# Side-chain changes in a minibinder against cyclic pyranopterin monophosphate synthase

A surface that mixes hydrophobic and charged side chains poses a chemical problem: a binder has to cover the nonpolar groups while leaving the charges either paired or in water. The site considered here, on cyclic pyranopterin monophosphate synthase from Chloroflexota, is such a surface, formed by a helix with a neighbouring loop and strand. All structures and binding outcomes below are computed, and none is measured.

Target sequence: MPLEPPKRKDRRRLTHVDRGGRPRMVDVSGKPPTARRAVAEAEVTLEQETLSLIIDGATPKGDVLTVAEIAGVMAAKRTSELIPLCHPLPLTDLAVEITPDRAAGALRIRASAATTAQTGVEMEALMAASVAALTVYDMVKGVDRTAEIRSIRLLEKSGGASGEWHRPASAEGRTPSRVPKGVRGPRRSR

Starting binder, 63 residues: ERKARLPESQFDQILEKYGDDFGIPASRRKDPEGREEFREKLKKLLRKSHKDPELEIIVEKDR

In silico complex, binder last:
């Protein structure tokens, strides 16, 4: 009877491969739908002159931030078309926010996605952040050949059996989104 | 409060790229009514995405 153990999540074991280690889509047919949310980020480093052009709305190709937000939103909706093992998901909330960081010489992209489904929306949030970053890159490459996309990563997720997860603070001195004083979790009303 | 200001040429490029996604076929993308329909649908998408019911999209003439 060695093949009938209780199903327990192993933190270190991959959940989307077969016993031979080959990739396959996750089988979610036995799971109830739950509310799922994820937040991802990307960073685009730029010369200070390029960043000023973007902030002042003076770039040759027009409104960089708005176009990048649109591209990120539209790309997230197509995640299952691009990521082979992702199922189509009905997104209920999807946002892309792009904030200049003059001190770092960067644009910071924050993407959030939500659904009610049997699997999470981490890939949709990551896709939105990634394509927004690529769109910034594309729109400024004519005036800034040194632009660089960095730190495409998940910041937080919630829902499902594992509950909430937040990226730990790094040695860079960034404060995690769960700073005790004034911390507010994901909001359903915005 | 929030206004996304798009030069007309940039708006036209976005419309050409995403027109089918918003149900605006190519035959209607130079038509004033088709262009206004796209602008309104894009505005609704961004308002929902940012939960910002006051967001406006302003299409400006190129310089």
């Amino acid at each position: 009877m060695p093949l009938e153990p209780p199903k327990r999540k192993d933190r270190r074991r991959l959940t989307h491969v077969d016993r031979g280690g080959r990739p396959r889509m996750v089988d979610v047919s036995g799971k109830p739908p739950t509310a799922r949310r994820a937040v991802a980020e990307a960073e685009v480093t730029l010369e200070q002159e390029t960043l000023s052009l973007i902030i002042d709305g003076a770039t040759p190709k027009g409104d960089v931030l708005t176009v990048a937000e649109i591209a990120g939103v539209m790309a997230a909706k197509r995640t299952s078309e691009l990521i082979p093992l992702c199922h189509p998901l009905p997104l209920t909330d999807l946002a892309v926010e792009i904030t200049p960081d003059r001190a770092a010489g960067a644009l910071r992209i924050r993407a959030s996605a939500a659904t009610t489904a049997q699997t999470g929306v981490e890939m949709e949030a990551l896709m939105a952040a990634s394509v927004a970053a690529l769109t910034v890159y594309d729109m400024v490459k004519g005036v800034d050949r040194t632009a660089e996309i960095r730190s495409i990563r998940l910041l937080e997720k919630s829902g499902g059996a594992s509950g909430e997860w937040h990226r730990p603070a790094s040695a860079e001195g960034r404060t995690p989104s769960r700073v005790p004083k004034g911390v507010r979790g994901p909001r359903r009303s915005r | 409060e929030r206004k996304a200001r798009l030069p007309e040429s940039q708006f036209d490029q976005i419309l050409e790229k995403y027109g089918d996604d918003f149900g605006i076929p190519a035959s209607r993308r130079k038509d004033p009514e088709g262009r206004e329909e796209f602008r309104e649908k894009l505005k609704k998408l961004l308002r929902k995405s940012h939960k910002d019911p006051e967001l406006e999209i302003i299409v400006e003439k190129d310089r």

Each step alters the template, meaning the best design so far, and is compared with it.

## K48→E

This change reverses a charge in the binder's second helix, where K48 has no lasting contact with the target. The prediction flags it as probably neutral for affinity. E48 also stays clear of the target, and the starting design remains the template.

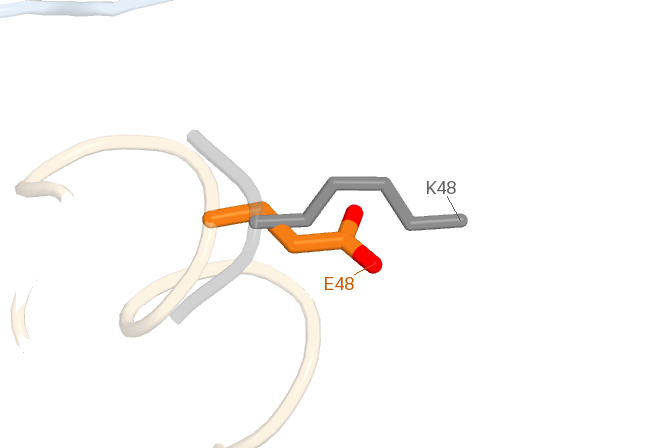
K48→E, with the old side chain gray and the new one orange; target residues, blue in close-ups, are too distant to appear here. Each close-up shows one of several predicted models, with close polar atoms joined by dashes; only those that persist from model to model count as bonds in the text.

## D21→E

D21, in the binder's first helix, rests against target M74 and forms a salt bridge with target R78. With glutamate in its place, predicted affinity holds. E21 keeps both interactions, so either length of acid seems to suit. Binder R5 also gains a backbone hydrogen bond to target D63, but the change is not kept.

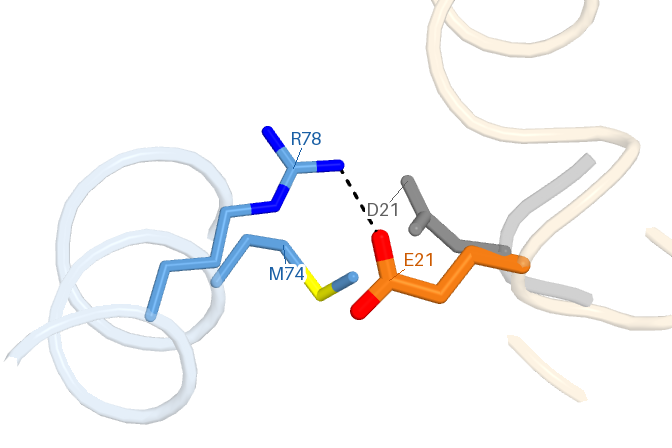
D21→E beside target M74 and R78.

## L42→P and H50→Y

In the binder's second helix, L42 contacts target I70, while H50 lies against target E69 and hydrogen-bonds to it. The pair is flagged as far looser in predicted binding and is dropped. P42 still reaches I70 and binder L46 now meets E69, but Y50 has no stable contact. Proline probably disturbs the helix, although this step cannot separate the two changes.

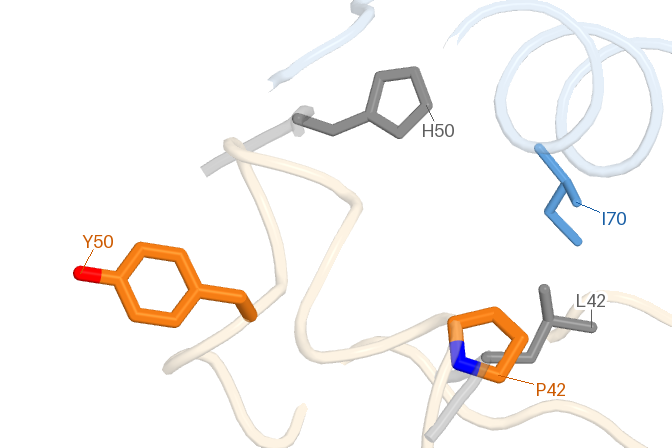
L42→P and H50→Y near target I70, with the old binder laid onto the new pose.

## L42→M

Here binder L42, which touches target I70, changes alone. In the presence of methionine, modelled binding appears unaffected. M42 keeps the I70 contact, while binder H50 loses its hydrogen bond to target E69. Another helix-compatible hydrophobic residue apparently serves equally well, and the template retains leucine.

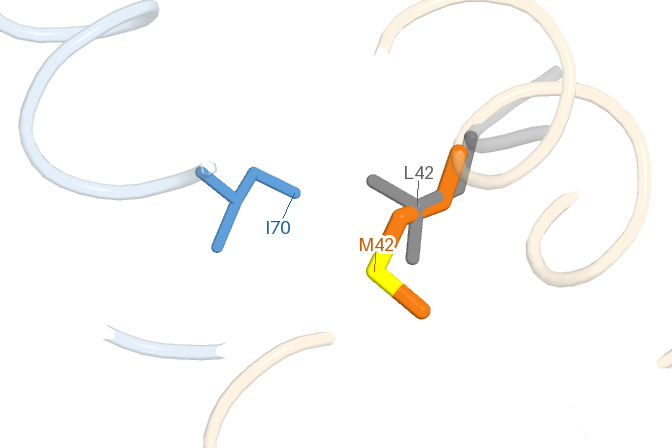
L42→M beside target I70.

## Y18→N

Y18, in the binder's first helix, lies across target I70 and M74. Set against the template, the asparagine variant is predicted to be a far weaker binder. N18 touches M74 but no longer I70, suggesting that a short polar side chain covers this hydrophobic patch poorly. Y18 stays.

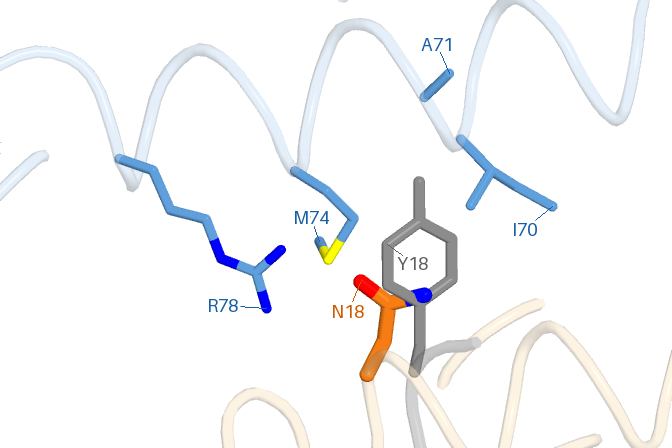
Y18→N with target I70, A71, M74 and R78.

## F22→Y

This change adds a hydroxyl to binder F22, a first-helix residue in contact with target M74. The calculation signals little or no effect on affinity. Y22 still meets M74, although binder L46 loses contact with target I70. The shared aromatic ring probably does the work, and F22 is retained.

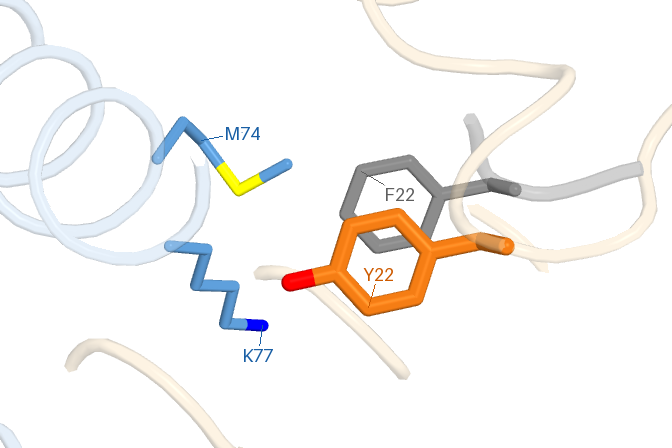
F22→Y with target M74 and K77.

## R2→M

R2, in the binder's N-terminal loop, forms a salt bridge with target E69. When methionine replaces it, computed affinity stays about level. M2 makes no sustained contact, so the bridge seems to contribute little net benefit, perhaps because water competes for both charges. The template is unchanged.

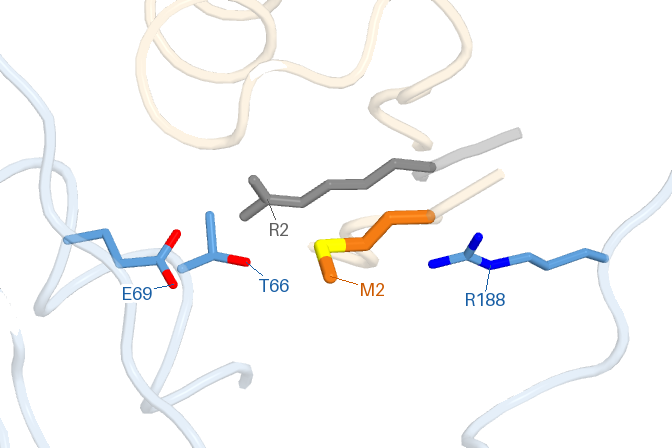
R2→M with target T66, E69 and R188.

## D21→I

Binder D21, which touches target M74 and pairs with target R78, becomes a branched hydrophobic residue. The prediction marks this variant as looser than the template, and it is set aside. I21 keeps the M74 contact but cannot form the salt bridge. Since glutamate is tolerated here, the missing negative charge is the likely cause.

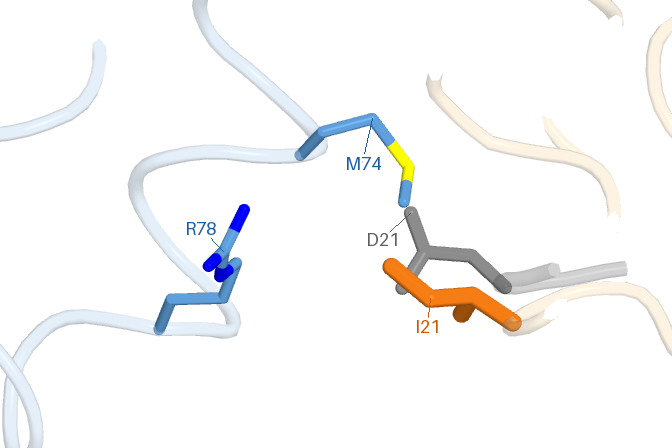
D21→I beside target M74 and R78.

## K3→V and Y18→F

K3, in the binder's strand, has no persistent target contact, whereas binder Y18 covers target I70 and M74. With both changes present, predicted binding appears much the same, and neither is adopted. V3 grazes target D63, and F18 contacts I70, M74 and target R78. This suggests that the ring at position 18 matters more than its hydroxyl.

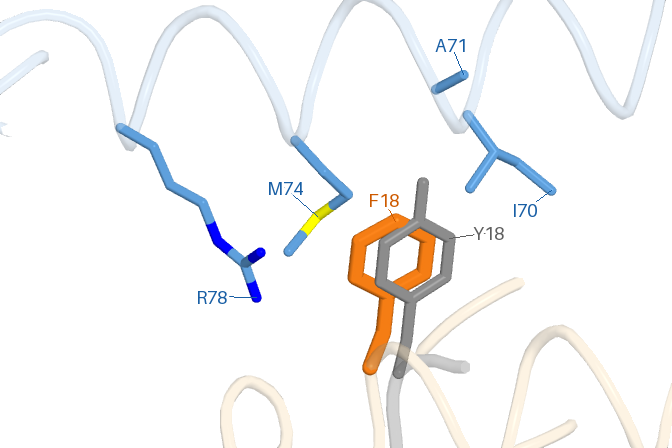
Y18→F with target I70, A71, M74 and R78.

## Q13→A and K44→E

Binder Q13 lies in the first helix and K44 in the second, and neither steadily engages the target. Compared with the template, the double variant is predicted to be a stronger binder. A13 and E44 likewise lack stable contacts, so the interface does not explain the gain, and neither change can be credited alone. Both enter the template.

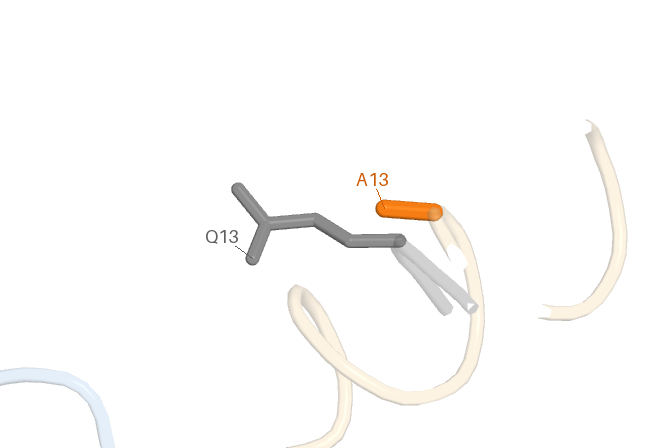
Q13→A, with no target residue near enough to be drawn.

## Y18→S

Serine replaces the binder ring that spans target I70 and M74. The prediction flags a large loss of affinity, and Y18 stays. S18 retains only M74. Binder Q10 loses contact with target V67 and binder D21 with M74, while binder K17 gains a backbone hydrogen bond to target R78. As with asparagine, a small polar residue probably leaves the patch underfilled.

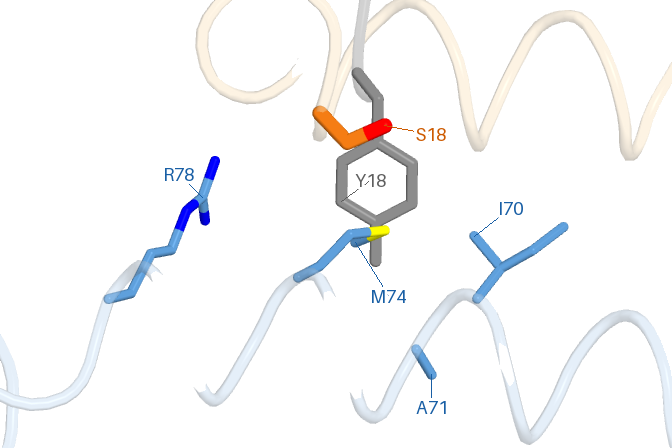
Y18→S with target I70, A71, M74 and R78.

## L46→P

L46, in the binder's second helix, sits against target I70. When proline takes its place, modelled affinity falls, and the change is discarded.

The binder shifts on the target, and P46 contacts target E69. Binder I14 now meets target V67, and binder L45 meets I70. Binder S49 loses its contact with target A95 and its hydrogen bond to the target V96 backbone, and binder H50 loses its bond to E69. Proline lacks the amide hydrogen that a helix uses, so distortion is a plausible cause.

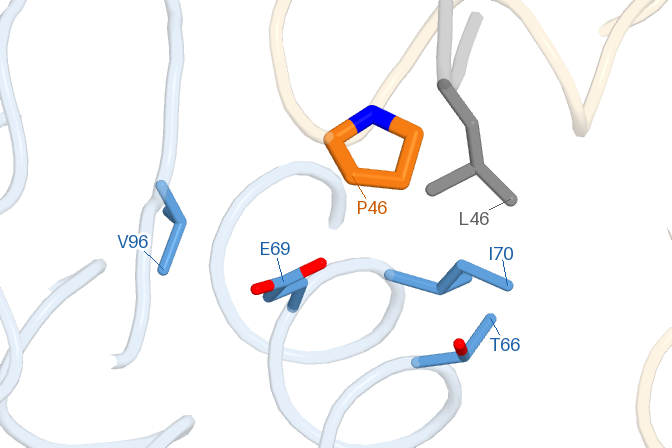
L46→P with target T66, E69, I70 and V96.

## H50→S

This change shortens binder H50, which leans on target E69 and hydrogen-bonds to it. The variant is flagged as tighter in predicted binding and becomes the template. S50 only brushes E69, but binder L46 now contacts that glutamate, and binder S49 hydrogen-bonds to it while giving up target A95. The smaller residue may let its neighbours approach E69 more closely.

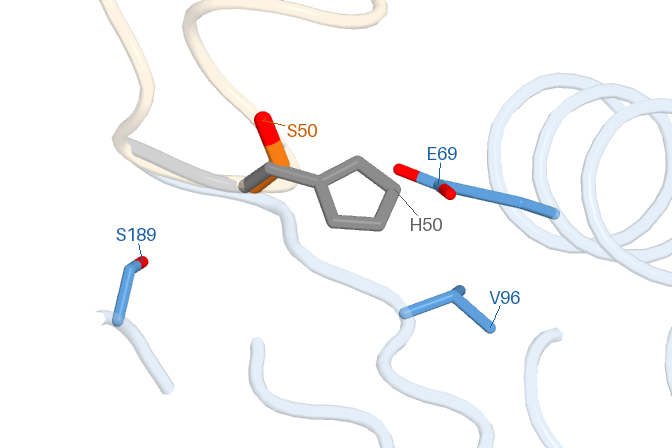
H50→S with target E69, V96 and S189.

## L45→A and K51→R

Binder L45 contacts target V73 from the second helix, and binder K51, in the following loop, forms a salt bridge with target D93. In the presence of both changes, computed binding appears diminished, so neither is kept.

A45 no longer reaches the target. R51 preserves the bridge and adds a hydrogen bond to target S112, while binder S49 now bonds to the target V96 backbone through its own backbone. Lost coverage of V73 is the likelier cause, though it is not isolated.

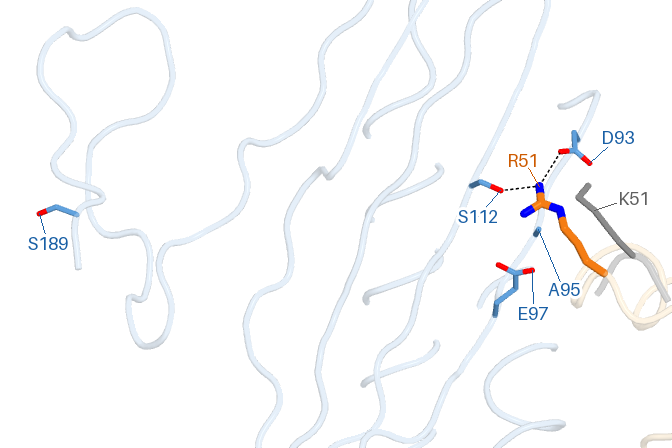
K51→R with target D93, A95, E97, S112 and S189.

## R2→K and F22→I

In the current template, binder R2 pairs with target E69 and hydrogen-bonds to target T66, and binder F22 touches target M74. Against that template, this variant is predicted to be a weaker binder and is dropped. Neither K2 nor I22 holds a target contact. The earlier tolerance of R2→M points toward the loss of the ring on M74, although that comparison involves a different template.

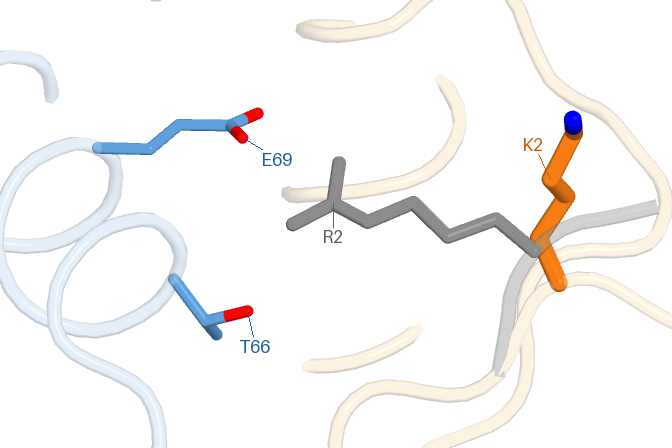
R2→K with target T66 and E69.

## P7→N

P7, in the binder's strand, rests on G62 in the target loop. With asparagine there, predicted affinity rises, and the change is carried forward. N7 makes only glancing contact with target K61 and G62, while binder Q10 now settles against G62. Removing proline's backbone constraint may help this segment fit the loop.

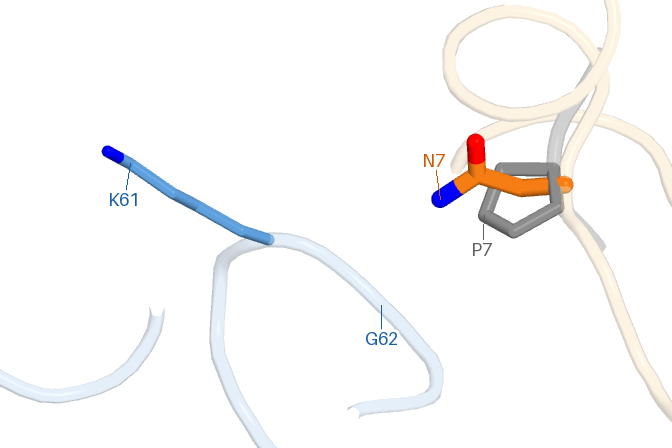
P7→N beside target K61 and G62.

## F22→L and S49→Y

Binder F22 contacts target M74, and binder S49, in the second helix, hydrogen-bonds to target E69 and the target V96 backbone. The calculation signals a large affinity loss, and the template stands. L22 loses M74, while Y49 trades the hydrogen bonds for contact with target V73 and L94. Either the missing ring at 22 or the bulk and lost bonds at 49 could be responsible.

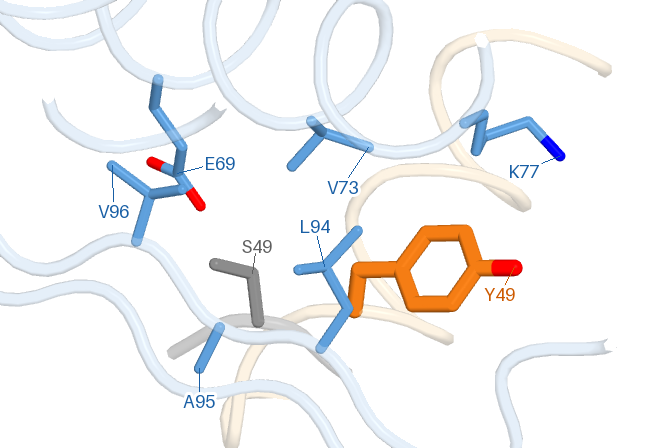
S49→Y with target E69, V73, K77, L94, A95 and V96.

## The resulting design and the target's preferences

The best design carries P7→N, Q13→A, K44→E and H50→S. It is predicted to bind far better than the starting design, and its interface is modelled with confidence.

Final sequence: ERKARLNESQFDAILEKYGDDFGIPASRRKDPEGREEFREKLKELLRKSSKDPELEIIVEKDR

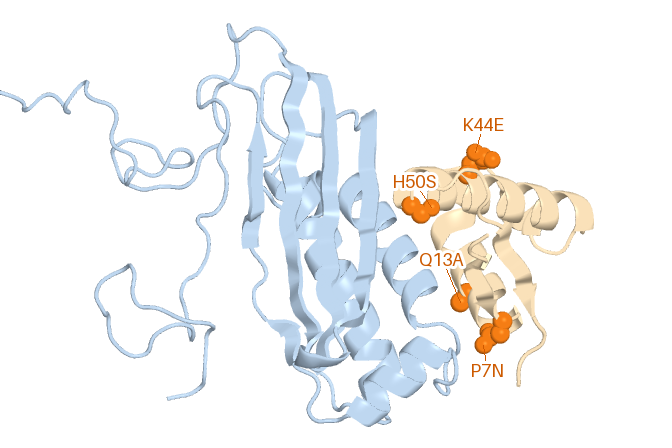
The final complex, with the target pale blue, the binder pale orange and the side chains that differ from the start as orange spheres.

The predictions favor hydrophobic coverage of target I70, V73 and M74. The clearest preference is for an aromatic ring at binder position 18. Paired changes suggest, less firmly, a ring at 22 and a leucine-sized side chain at 45. Binder I14, L46 and leucine or methionine at 42 complete the cover over I70.

Around this core, the favored binder has an acid at 21 facing target R78 and a serine at 49 bonding to target E69 and the V96 backbone. Serine is preferred to histidine at 50, and asparagine to proline at 7. Binder K51 pairs with target D93, binder A4 and L6 rest on target T66, and binder Q10 bonds to the backbone of the target loop, although no step directly tests the need for these contacts. Binder A13 and E44 are favored together, for reasons the contacts do not reveal.

The predictions argue against small polar residues at binder position 18 and a hydrophobic replacement for the acid at 21. They also disfavor proline in the second helix, directly at 46 and probably at 42.